The target was a HEPN domain-containing protein from the Bacteroidota/Chlorobiota group, possibly just one domain of it: MNKSIDDLIKYRIERAFETLADARILADNSSWNSCINRLYYASFYCINALLIKNNIRTHTHNGCKSKFHAEFVKTGIIDKNFGKLYSDLFDWRQEGDYADFIAFDQTTVVPLLEQTENLIKAIEKLLK

The starting binder was a nanobody (VHH): QVQLVESGGGLVQAGGSLRLSCAASGRTSSLDAVGWFRQAPGKEREIVGAIILVYNATYYADSVRGRVTISRDYAQNTVYLQMNSLKPEDTAVYYCAAAEYVRFSRAYRPEEYDYWGQGTQVTVSS

The site was a mostly helical surface with a neighboring loop. It included the target's basic K84, acidic D88 and D91, and aromatic W92 and Y98. The nanobody approached mainly through CDR2 and CDR3, with some CDR1 and framework contacts. Numbering runs sequentially along each chain, not by an antibody scheme. All structures and outcomes here were computed, and no affinity was measured.

## Variant 1: V54I

V54, in the binder's CDR2, rested against target N81 and K84. Computationally, the binder carrying V54I bound less well than the starting design. Isoleucine kept both contacts, and binder Y108 picked up target I102. Extra hydrocarbon may have suited these polar neighbors poorly.

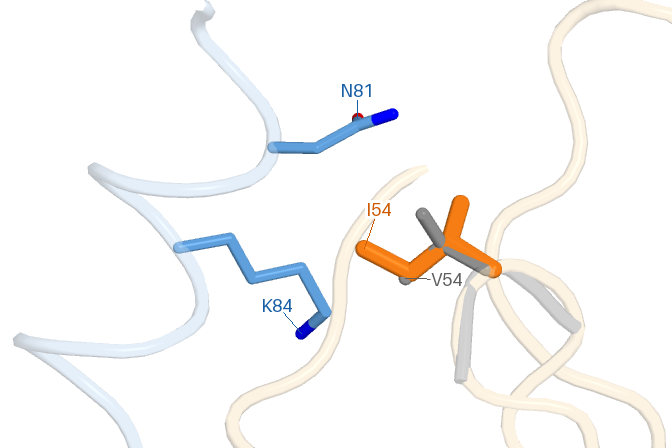
V54I beside target N81 and K84, with the old side chain gray, the new one orange and target residues blue. Dashes in these pictures mark polar contacts in a single prediction; the text goes by what most predictions agree on, which may be fewer bonds.

## Variant 2: T58I

T58, also in CDR2, hydrogen-bonded to target T107 through both side chain and backbone, and to T108 through its backbone. With T58I in place, predicted binding roughly matched the starting design, which was retained. The hydroxyl's bond disappeared, but backbone bonds to both threonines remained, suggesting that the main chain did the holding.

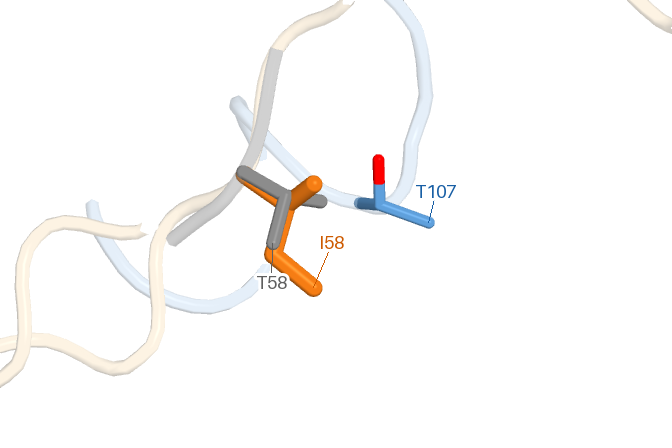
T58I next to target T107.

## Variant 3: V54T

This substitution swapped a methyl for a hydroxyl beside target N81 and K84. Here V54T raised predicted binding and became the best design so far. Threonine touched the same pair, and binder Y108 again reached target I102. No new hydrogen bond appeared, but a valine-sized polar group plausibly fitted these surroundings better.

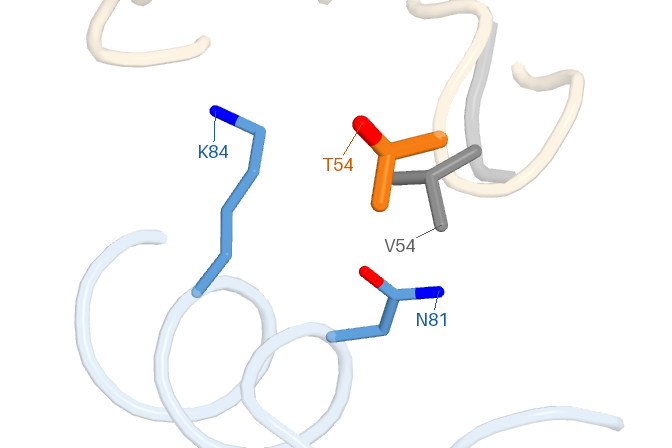
V54T with target N81 and K84.

## Variant 4: F104Y

The binder's F104, in CDR3, lay against target D88, W92 and T108, with a backbone hydrogen bond to D88. The F104Y variant was expected to bind far less tightly than the best design so far. No reliable binding pose emerged. Perhaps there was no room for the added hydroxyl.

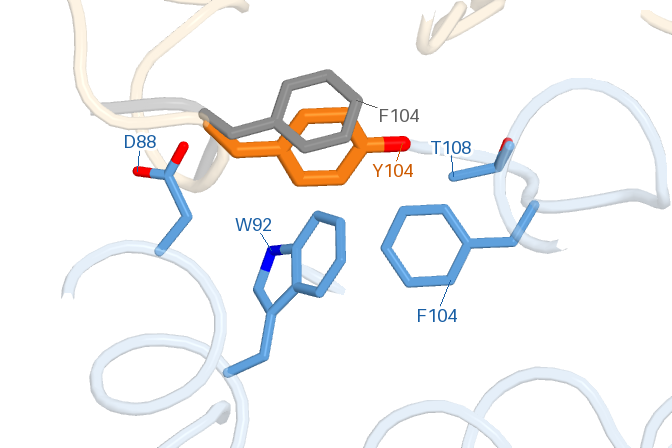
F104Y, overlaid on the earlier design's pose, among target D88, W92, F104 and T108.

## Variant 5: D32G

D32, in CDR1, formed a salt bridge with target K84. Predicted binding for D32G came out far below the best design so far, and the model could not place the binder with confidence. Glycine removed the lysine's charge partner and may also have loosened the loop.

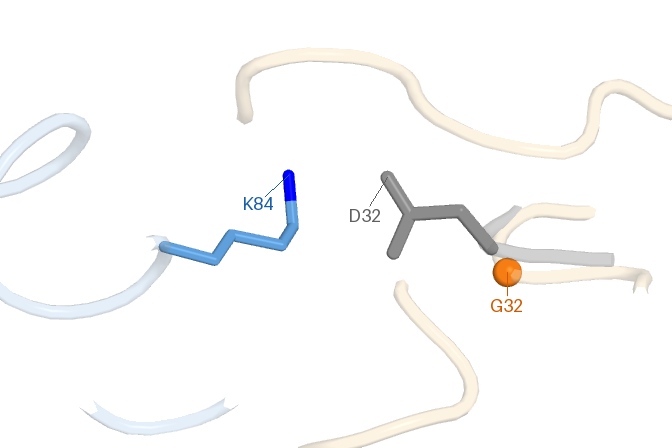
D32G, overlaid on the earlier design's pose, near target K84.

## Variant 6: T54Y

Binder T54 sat against target N81 and K84. In summary, T54Y was a predicted setback against the best design so far. Tyrosine kept N81 but traded K84 for target Q115, probably because the ring was too large to sit where threonine had.

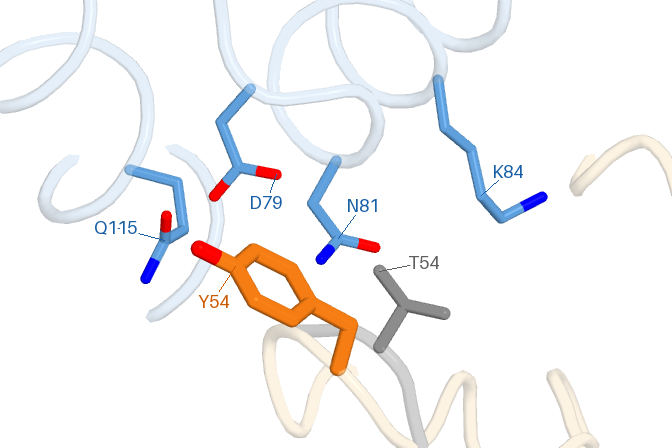
T54Y with target D79, N81, K84 and Q115.

## Variant 7: V102W

V102, in CDR3, hydrogen-bonded to target K84 through its backbone. Computationally, the binder carrying V102W fared far worse than the best design so far. Its placement was too uncertain to read contacts from, though the bulky indole may have distorted the loop presenting that backbone.

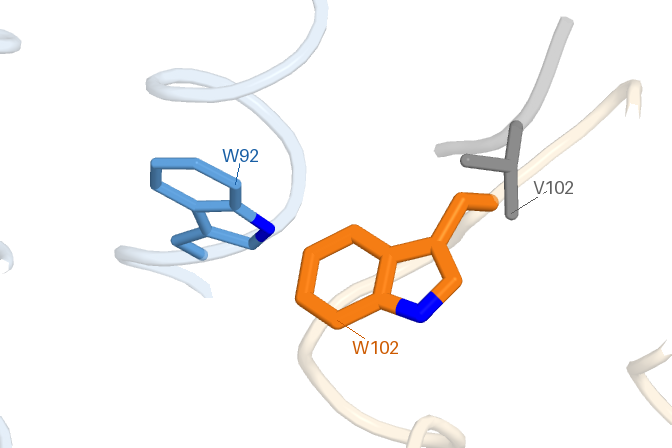
V102W and target W92.

## Variant 8: T58I

This substitution returned, now alongside T54, at the threonine bonded to target T107 and T108. With T58I in place, the model had the binder outbinding the best design so far, so it was carried forward. Isoleucine kept backbone bonds to both residues and nestled against T107. Binder A57 shifted from target P111 to L112, while binder Y55 and S105 gained contact with target D88 and E95, respectively. The contrast with variant 2 suggested that the benefit depended on residue 54.

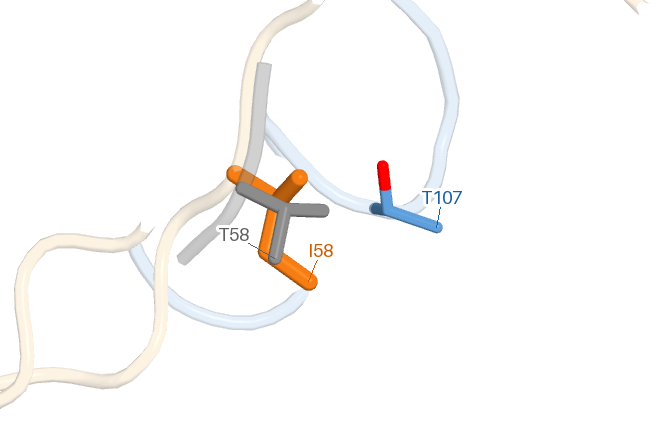
T58I, in the T54 background, beside target T107.

## Variant 9: T54I

Binder T54 still touched target N81 and K84. Here T54I sharply lowered predicted binding relative to the best design so far. Isoleucine retained both neighbors, while binder Y55 lost target Q115 and gained a hydrogen bond to the target's L85 backbone. Those shifts hardly explained so large a drop, but the direction again suggested a preference for something small and polar.

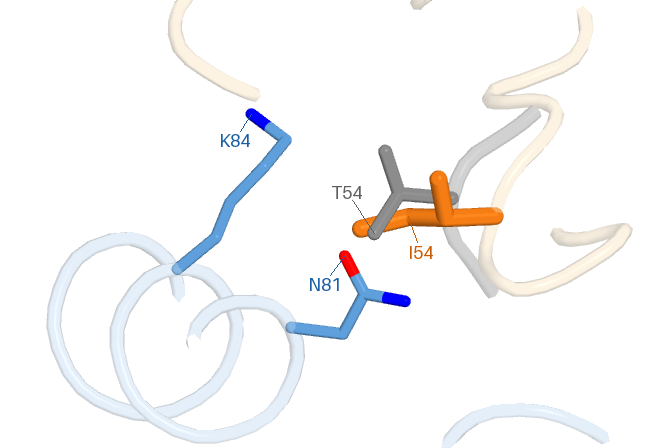
T54I against target N81 and K84.

## Variant 10: Y108F

In the best design so far, CDR3's Y108 only grazed target I102. The Y108F variant was expected to bind less tightly. Phenylalanine settled against target A99, F101 and I102, while binder S105 lost target E95. The ring's new placement may have cost more elsewhere in the loop than it gained.

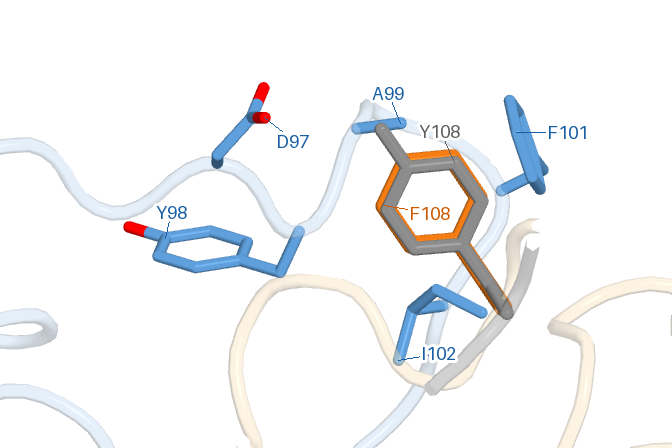
Y108F near target D97, Y98, A99, F101 and I102.

## Variant 11: Y101N

Y101, in CDR3, leaned on target K84. For Y101N, modelled binding fell far short of the best design so far. Asparagine made no lasting target contact, and binder Y55 lost its packing with target D88. The shorter side chain presumably could not cover the lysine as an aromatic ring could.

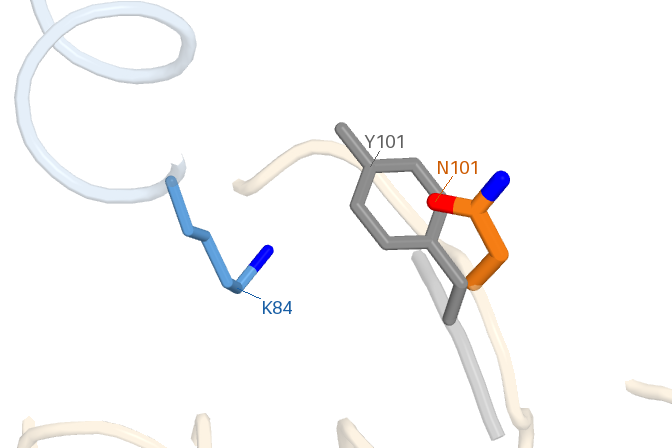
Y101N beside target K84.

## Variant 12: F104A

Binder F104 contacted target D88, W92, F104 and T108, and its backbone bonded to D88. The computed verdict on F104A was an improvement, making it the best design so far. Alanine preserved the backbone bond and the contacts with D88 and W92. Binder A57 reached target T108, and binder S105 traded packing on target E95 for D91. Together with F104Y, this suggested a cramped spot where less bulk let the binder seat better.

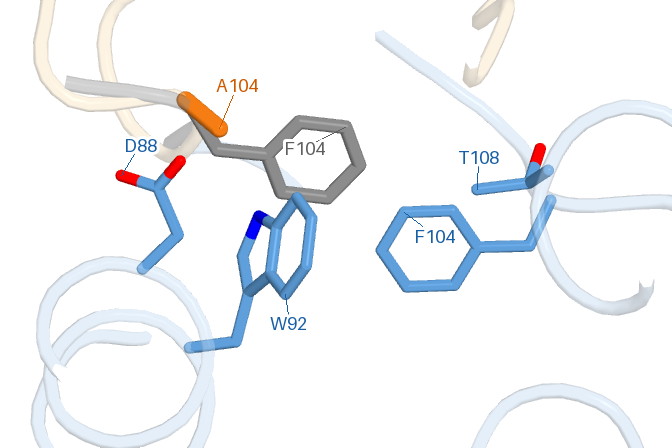
F104A among target D88, W92, F104 and T108.

## Variant 13: R103E

R103, in CDR3, formed salt bridges with target D91 and E95. Computationally, the binder carrying R103E bound far more weakly than the best design so far. Glutamate put a negative charge near D91, and binder S105 and R106 lost their bonds to E95. Repulsion probably pushed this stretch off the acidic patch.

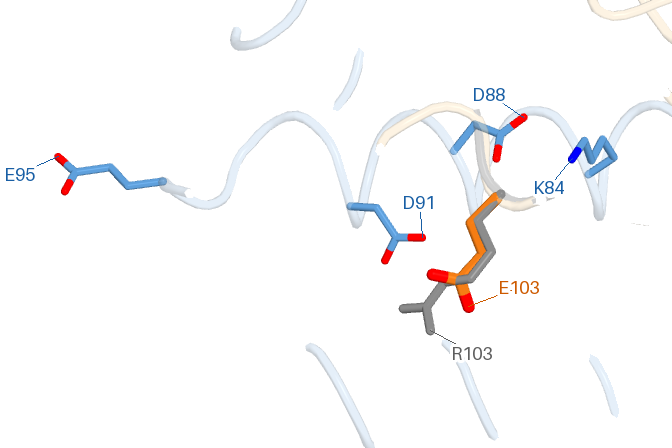
R103E with target K84, D88, D91 and E95.

## Variant 14: R106S

R106, further along CDR3, made a salt bridge with target E95. With R106S in place, the binder was predicted to underperform the best design so far. Serine found no steady partner. Binder R103 and S105 also let go of E95, and S105 moved from target D91 toward Y98, so the arginine seemed to steady its neighbors.

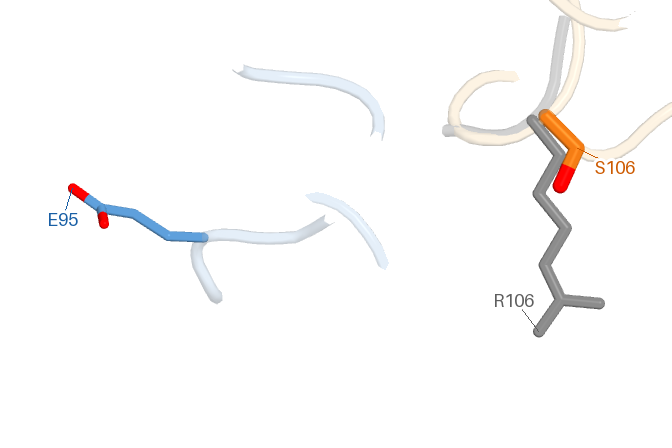
R106S near target E95.

## Variant 15: S105A

Binder S105 touched target D91 and W92 and hydrogen-bonded to E95. Here S105A kept predicted binding about level with the best design so far and was not adopted. Alanine retained the packing without the hydrogen bond, which apparently added little.

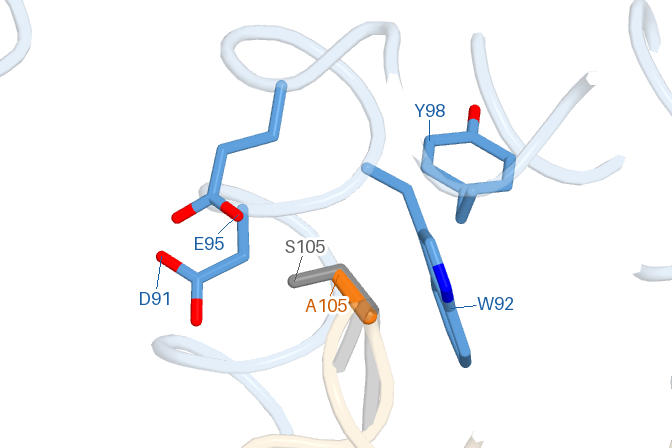
S105A with target D91, W92, E95 and Y98.

## What the target wanted

The best design overall was variant 12, combining V54T, T58I and F104A, with a confidently modelled interface and far better predicted binding than the start: QVQLVESGGGLVQAGGSLRLSCAASGRTSSLDAVGWFRQAPGKEREIVGAIILTYNAIYYADSVRGRVTISRDYAQNTVYLQMNSLKPEDTAVYYCAAAEYVRASRAYRPEEYDYWGQGTQVTVSS

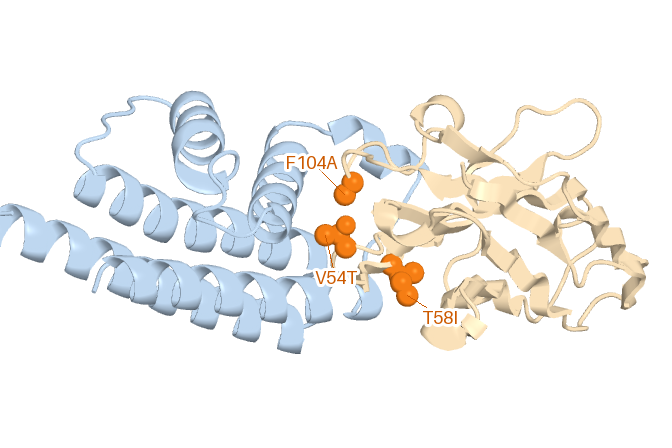
The final complex, with the target pale blue, the binder pale orange and side chains that differ from the start as orange spheres.

Around target K84, the predictions favored an acid at binder position 32, an aromatic ring at 101, a compact valine at 102 and a small polar threonine at 54. Against target D91 and E95, they favored arginines at 103 and 106, while 105 accepted serine or alanine.

Backbone hydrogen bonds held binder 104 to target D88 and binder 58 to target T107 and T108. The predictions preferred alanine at 104 and, once T54 was present, isoleucine at 58. Binder Y55 and the framework contacts with target F101 and A103 persisted but were never varied.

The predictions argued against added bulk at binder 54, 102 or 104, removing the Y108 hydroxyl, stripping K84 of its partners, and pointing a negative charge at the acidic patch. Touching more target residues did not by itself mean better predicted binding.